A tryptophan, set in a helix near a cluster of acidic side chains, is the most distinctive residue of the site considered here on the bacterial Group-specific protein. The binder is a nanobody of 125 residues.

Target sequence: MNIENKMQVILDKRKKLNLNDDYGIQKSWNEIIEVLSENEENTIRYLENCSKEDLYWISEVFEDIAEIVQSKEFINCLRKLDKKFPKLEMTKDIDIAESYIENL

Starting nanobody: EVQLVESGGGLVQPGGSLTLSCAASGFTLSDNTMAWYRQAPGKKRELVAGITSGGRAIYMDSVKGRFTISRDNAKNSVYLQMNSLRAEDTAVYYCATSSSSHILRALGEAGADLWGQGTLVTVSS

Predicted complex (target, then binder):
């Protein structure tokens, strides 16, 4: 299954979870992190074409992905998306994600 | 001293309304995600509503359309307007803050950095 199809399945489940379903939410986060930390180039391409709605849910784990991929290019991608969708209020999430990038 | 103090709880009839207030002292709320939780007797504490620093709000399904969370950064406070109250809304209500900017990331007790003492809401005829 390609990245777009994997993400659609995961996010469709994440969106429907009850706010108090701690286990289900953590499981969904782990799935998102795994898929989006697998290949940086594919992840950047996916995010550049990602809907505003999907991006909101993915932003929950920006810091976890950043910690794994250790990429300035990933952060640059997130900054462009932040400018494109300012009402998602992702700037602080991206700042936290960037703080996990060691001196590269 | 850093604290959150809830007020506005009380006894109300079914269908009635209450406004809960949460005032912060010793720190400024403006950059924090704020949330209201509740705990009914014998039940696990649950997230009721949350609001980001930018004013985006979320609600648990059973309170959507009845409850409204709001913040007033100038008064260093967050509010929960509760309308159309039901017996199931009876609980101790807690205000909480998280340094996480993403409200859903603050889910569960591990996500909140600071809790208030709670204010009791009783919905009874």
């Amino acid at each position: 299954m390609n990245i777009e199809n994997k993400m659609q399945v995961i996010l469709d489940k994440r969106k429907k979870l009850n706010l108090n379903d701690d286990y289900g939410i953590q499981k969904s986060w782990n799935e998102i992190i795994e898929v989006l930390s697998e290949n940086e180039e594919n992840t950047i391409r996916y995010l550049e074409n990602c809907s505003k709605e999907d991006l909101y849910w993915i932003s929950e784990v920006f810091e976890d992905i950043a910690e794994i991929v250790q990429s300035k290019e990933f952060i640059n991608c997130l900054r462009k998306l932040d400018k494109k969708f300012p009402k998602l209020e992702m700037t602080k999430d991206i700042d936290i994600a960037e703080s996990y990038i060691e001196n590269l | 001293e850093v604290q959150l103090v809830e007020s506005g709880g009380g006894l109300v009839q079914p269908g009635g309304s209450l406004t809960l207030s949460c005032a912060a002292s010793g720190f400024t709320l403006s950059d924090n995600t704020m949330a209201w939780y509740r705990q009914a007797p014998g039940k696990k504490r649950e997230l009721v509503a949350g609001i980001t620093s930018g004013g985006r709000a979320i609600y648990m399904d059973s309170v959507k359309g009845r409850f409204t969370i709001s913040r007033d950064n100038a008064k260093n406070s967050v509010y929960l307007q509760m309308n159309s109250l039901r017996a199931e809304d009876t609980a101790v209500y807690y205000c909480a803050t998280s340094s996480s900017s993403h409200i859903l990331r603050a889910l569960g007790e591990a996500g909140a950095d600071l809790w208030g003492q709670g204010t009791l809401v009783t919905v009874s005829s």

All structures are computer models, and the effects on binding are predicted from them rather than measured. Numbering is sequential along each chain, without an antibody scheme. Every substitution is made in the nanobody and judged against the baseline, the best design so far.

The first variant carries Arg105Lys in CDR3, where arginine lies against target Trp29, forms salt bridges with Glu63 and Asp64, and hydrogen-bonds to the Glu60 backbone. It is predicted to match the baseline and is not retained. Lysine keeps the Trp29 contact and the Asp64 bridge, suggesting that a long, positive side chain suffices.

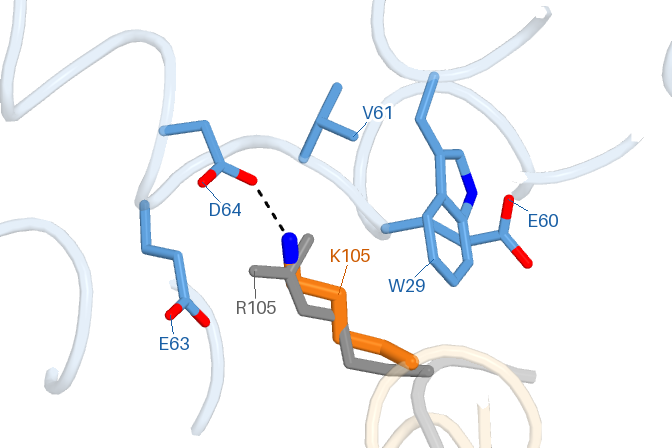
Arg105Lys near target Trp29, Glu63 and Asp64, with the old side chain gray, the new one orange and target residues blue. Only one of the repeated predictions is pictured each time, with dashes for its possible hydrogen bonds; the description keeps to bonds found in a majority of the models.

Arg56Ile replaces a CDR2 residue resting on target Tyr56, while Glu109Ile replaces a CDR3 residue with no steady partner. Predicted binding holds steady, and the baseline stays. Ile56 only grazes target Glu89, whereas Ile109 meets target Asp22, Gln26 and Trp29, so a loss and a gain may cancel.

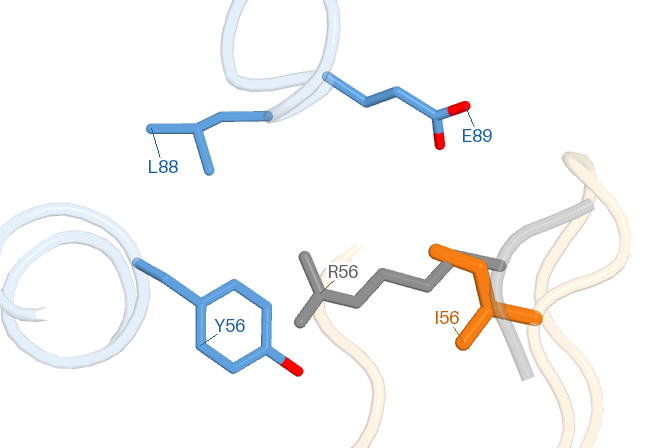
Arg56Ile with target Tyr56, Leu88 and Glu89.

Tyr59Phe removes the hydroxyl from a CDR2 residue that brushes target Leu19. It is expected to leave the complex about as stable and is set aside. Phenylalanine makes the same glancing contact, so the hydroxyl appears dispensable.

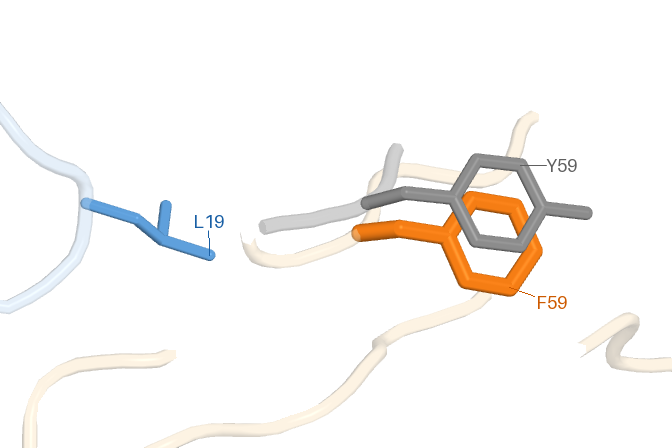
Tyr59Phe beside target Leu19.

Leu107Val and Glu109Pro come together in CDR3, where the leucine lightly touches target Leu19, Asp22 and Ile25 and the glutamate is unengaged. The variant is predicted to outperform the baseline, and both substitutions carry forward. Val107 has no lasting contact and binder Arg56 leaves target Tyr56, but Pro109 settles against target Asp22, Ile25, Gln26 and Trp29. Proline may stiffen the loop while removing a negative charge near an acidic surface, although neither substitution is tested alone.

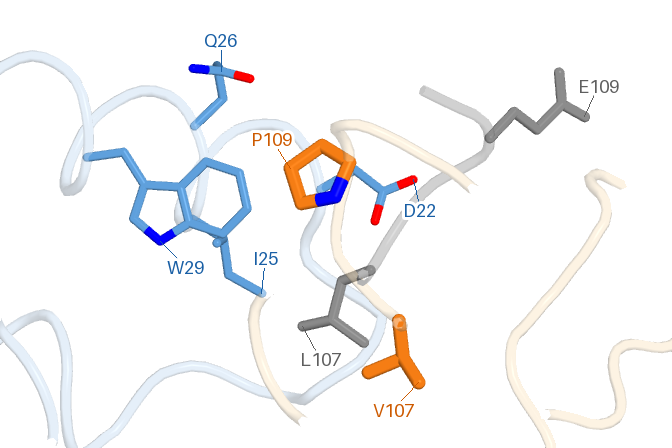
Glu109Pro and Leu107Val with target Asp22, Ile25, Gln26 and Trp29, the old binder laid onto the new pose.

Arg105Ser shortens the side chain that reaches target Trp29, Glu63 and Asp64. Computed binding deteriorates sharply, and the variant is dropped. No reliable pose emerges, but serine presumably lacks both the reach and the charge for this acidic patch.

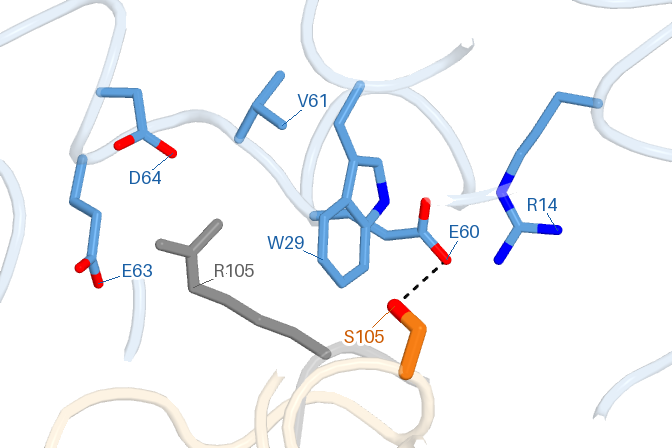
Arg105Ser with target Trp29, Glu60, Glu63 and Asp64.

Leu104Tyr alters a CDR3 residue lying against target Tyr56, Trp57 and Glu60. It is expected to strengthen the complex and joins the baseline. Tyrosine keeps both aromatic neighbours and trades Glu60 for target Leu19; elsewhere, binder Arg56 gains a hydrogen bond to target Tyr56, and Pro109 loses target Gln26. The broader ring plausibly covers this hydrophobic patch better than leucine.

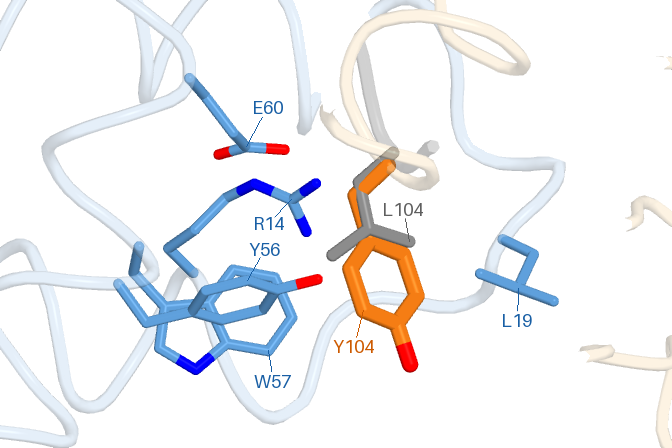
Leu104Tyr among target Leu19, Tyr56, Trp57 and Glu60.

Ser101Ala changes a CDR3 serine that contacts target Lys92 and hydrogen-bonds to Asp93. The variant matches the baseline in the predictions and is not kept. Alanine preserves the Lys92 contact, and a new backbone hydrogen bond between binder His102 and target Asp93 may offset the lost one.

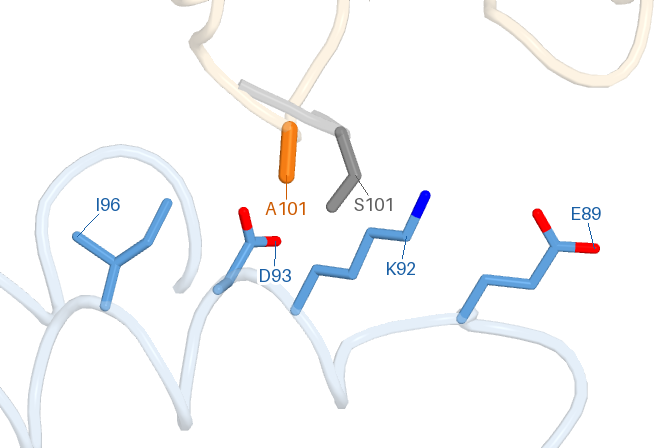
Ser101Ala beside target Lys92 and Asp93.

Arg56Leu and His102Phe replace two residues that hydrogen-bond to target Tyr56. The CDR3 histidine reaches its backbone, also bonds to target Ser59, and nestles against both residues and Glu60. Modelled binding deteriorates greatly, and the pair is discarded. No dependable pose is available to explain this; phenylalanine's inability to make the histidine's side-chain bonds is a possible cause, but Arg56Leu may contribute.

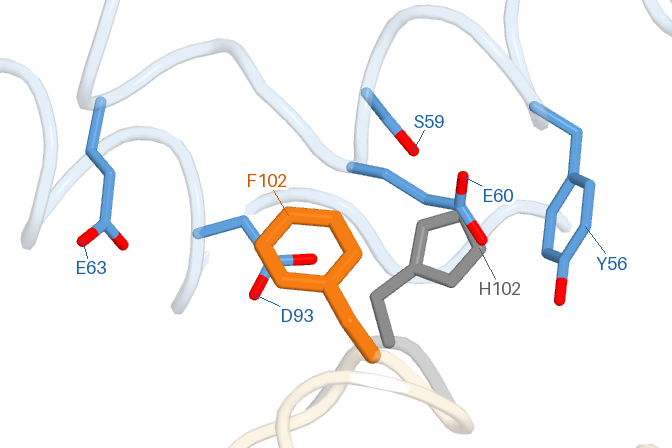
His102Phe with target Tyr56, Ser59, Glu60 and Asp93.

Arg105Val puts a branched hydrocarbon where arginine spans target Trp29, Glu60, Glu63 and Asp64. It is expected to weaken the complex severely and is rejected. Valine reaches only Glu60, and evidently cannot make up for the lost salt bridges and tryptophan contact.

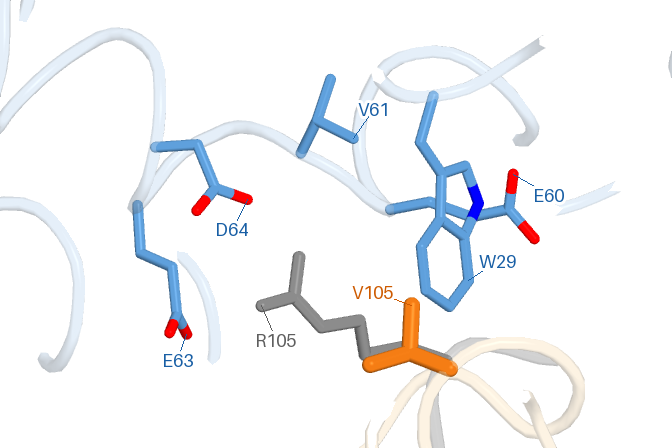
Arg105Val with target Trp29, Glu60, Glu63 and Asp64.

Tyr104Thr replaces the ring against target Leu19, Tyr56 and Trp57, and Pro109Ile the ring against target Asp22, Ile25 and Trp29. The variant is predicted to underperform the baseline by a wide margin and is dropped. Threonine keeps the tyrosine's partners and hydrogen-bonds to target Glu60, but Ile109 makes no stable contact, and binder Arg56 loses its hydrogen bond. Losing the proline seems the likelier cause, though this variant does not separate the two.

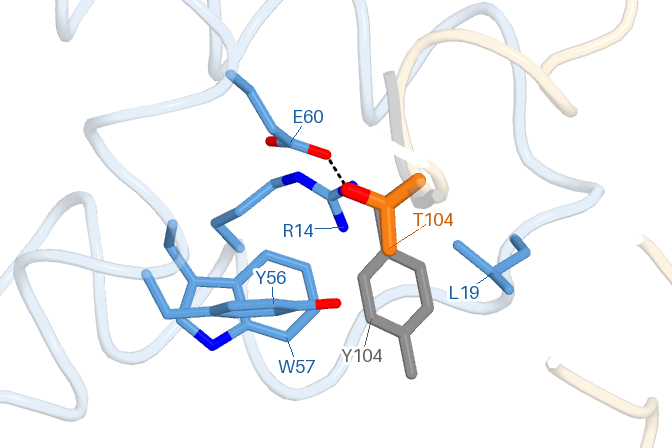
Tyr104Thr among target Leu19, Tyr56, Trp57 and Glu60.

Tyr59Phe, at the edge of target Leu19, returns with Arg105Glu, which reverses the charge facing target Glu63 and Asp64. Predicted binding deteriorates steeply, and the baseline stands. Glu105 loses the arginine's contacts and lies near the like-charged target Asp93, while binder Tyr104 and Pro109 lose some packing. Since Tyr59Phe alone was neutral earlier, the charge reversal is probably responsible.

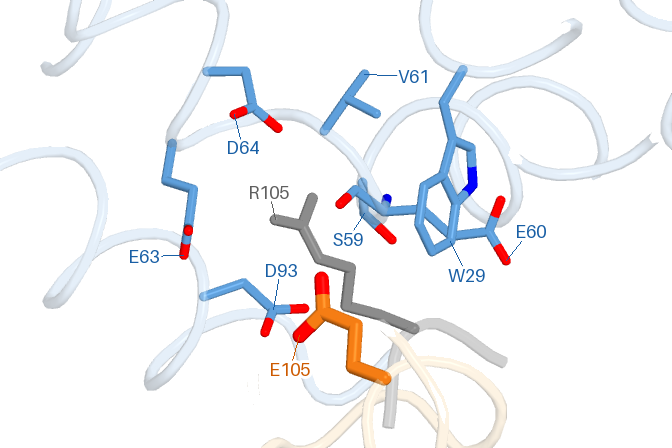
Arg105Glu with target Trp29, Glu63, Asp64 and Asp93.

Tyr59Val and Arg105Ile place aliphatic residues at the same positions, by target Leu19 and the acidic patch respectively. They are expected to weaken the complex greatly and are not retained. Neither holds a contact, and the nanobody shifts: its Lys44 and Met60 meet target Asn20 and Leu19 as CDR3 contacts are lost. This suggests that Arg105 helps anchor the loop.

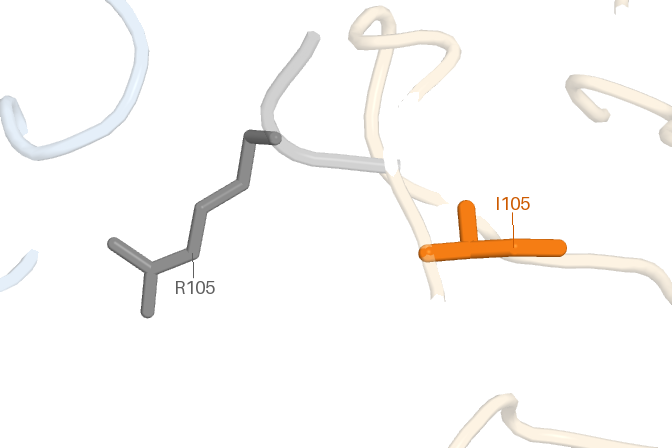
Arg105Ile, with the old binder laid onto the new pose and no target residue close enough to draw.

Arg56Thr and Tyr104Arg alter, respectively, a hydrogen-bond partner of target Tyr56 and the ring covering target Leu19, Tyr56 and Trp57. The variant is computed to fall far below the baseline and is discarded. Thr56 is unengaged, while Arg104 leaves the aromatic pair for target Leu19, Ile25 and a salt bridge with Asp22. Binder Asp31 and Ser101 both lose target Lys92, so the new pairing may draw the nanobody out of position.

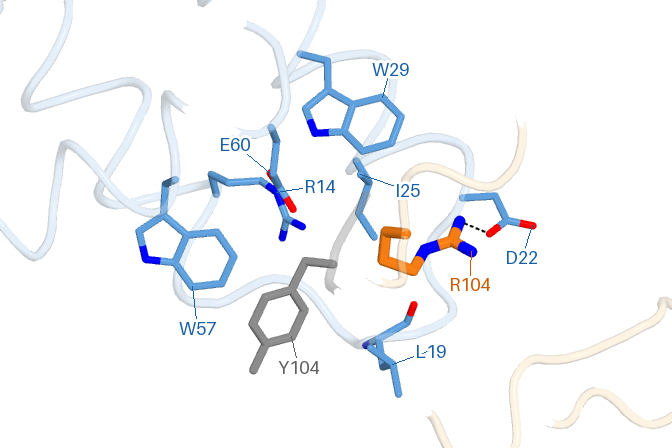
Tyr104Arg with target Leu19, Asp22, Ile25 and Trp57.

Arg105Ala trims the partner of target Trp29, Glu60, Glu63 and Asp64 to a methyl group. Modelled binding deteriorates sharply, and arginine stays. Alanine merely skims Trp29, and binder His102 loses its bond to target Ser59, again implying that the long cation supports the surrounding loop.

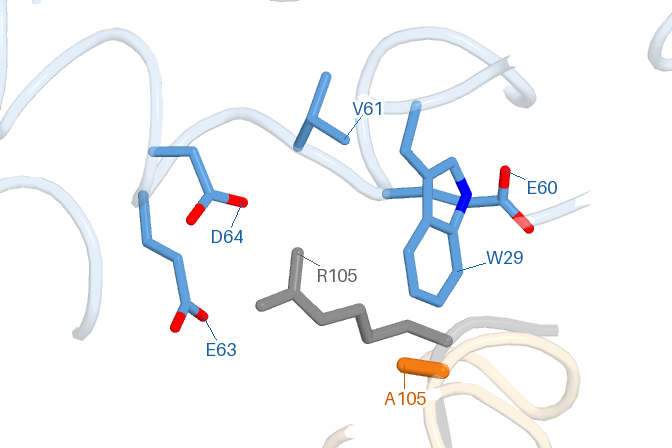
Arg105Ala with target Trp29, Glu60, Glu63 and Asp64.

Ser101Asp introduces an acid where serine touches target Lys92 and bonds to Asp93. It is expected to strengthen the complex and is carried forward. Asp101 still rests on Lys92, and both it and binder His102 make backbone hydrogen bonds with Asp93. The His102 bond also appeared with alanine, without benefit, so attraction to the lysine may matter, although no salt bridge is seen.

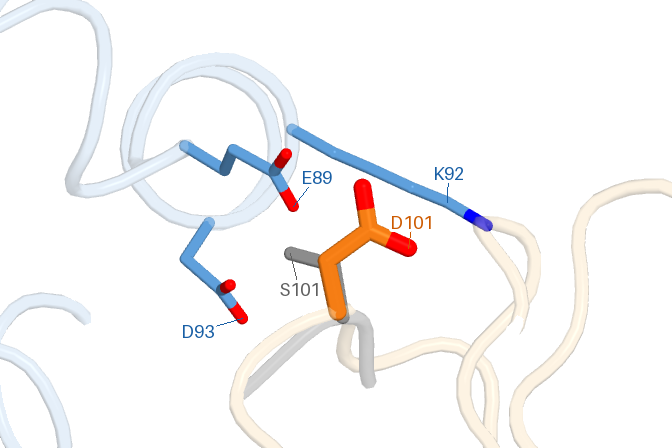
Ser101Asp beside target Glu89, Lys92 and Asp93.

Tyr104Thr is now made alone, removing the ring from target Leu19, Tyr56 and Trp57. It is predicted to match the baseline, which keeps tyrosine. Threonine touches Trp57 and hydrogen-bonds to target Glu60, perhaps compensating for reduced packing and a lost bond between binder Ser100 and target Asp93. This further implicates Pro109Ile in the earlier decline, though the baselines differ.

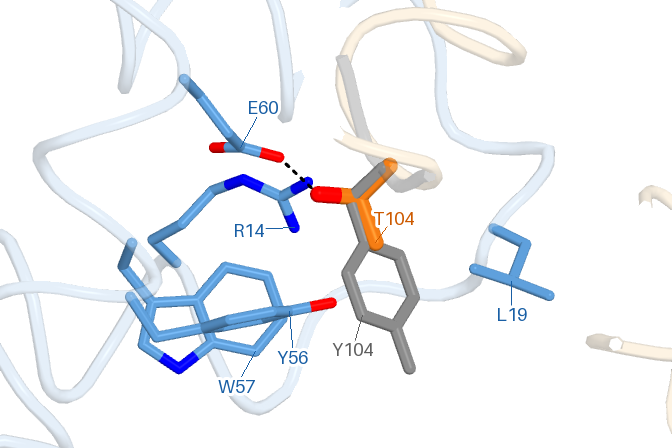
Tyr104Thr with target Leu19, Tyr56, Trp57 and Glu60.

Asn32His changes a CDR1 residue that grazes target Lys92, and His102Leu the residue set among target Tyr56, Ser59, Glu60 and Asp93. Predicted binding deteriorates greatly, and neither is kept. His32 finds no steady partner, while Leu102 contacts target Ser59, Met90 and Asp93 without hydrogen bonds. Losing those bonds is a likely cause, but it is not isolated.

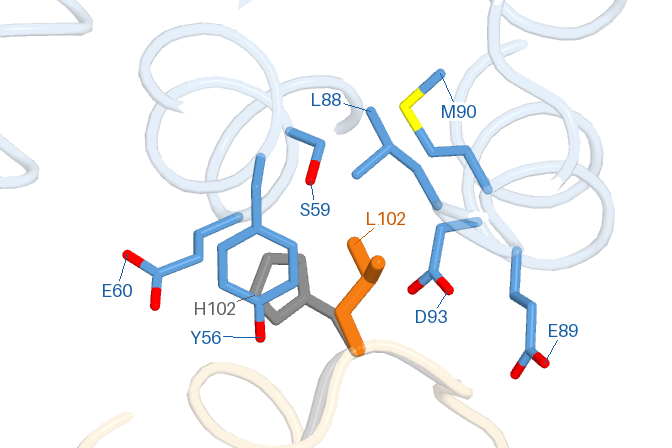
His102Leu with target Tyr56, Ser59, Met90 and Asp93.

The best design overall combines Ser101Asp, Leu104Tyr, Leu107Val and Glu109Pro. It is predicted to bind far better than the starting nanobody, through a confidently modelled interface.

Final nanobody: EVQLVESGGGLVQPGGSLTLSCAASGFTLSDNTMAWYRQAPGKKRELVAGITSGGRAIYMDSVKGRFTISRDNAKNSVYLQMNSLRAEDTAVYYCATSSSDHIYRAVGPAGADLWGQGTLVTVSS

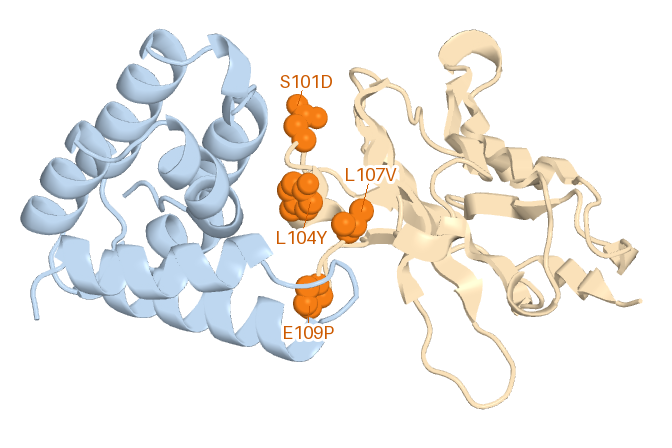
The final complex, with the target pale blue, the nanobody pale orange and the substituted side chains as orange spheres.

The predictions favor an interface carried by CDR3, supported by binder Leu47 and Ile58 on target Leu19 and by binder Asp31 at target Lys92. Position 105 calls for a long, positive side chain to cross target Trp29 and reach the acidic patch: arginine or, in the starting design, lysine, but not small, branched or acidic residues. Histidine is favored at 102, where it bonds to target Tyr56 and Ser59, and proline at 109, against the helix bearing target Trp29, although both conclusions rest on paired substitutions. Position 104 suits tyrosine against the target's aromatic pair and tolerates threonine in the final design, while position 101 does best with aspartate beside target Lys92. On the evidence of paired substitutions, the predictions also discourage arginine at 104 and nonpolar residues at 102.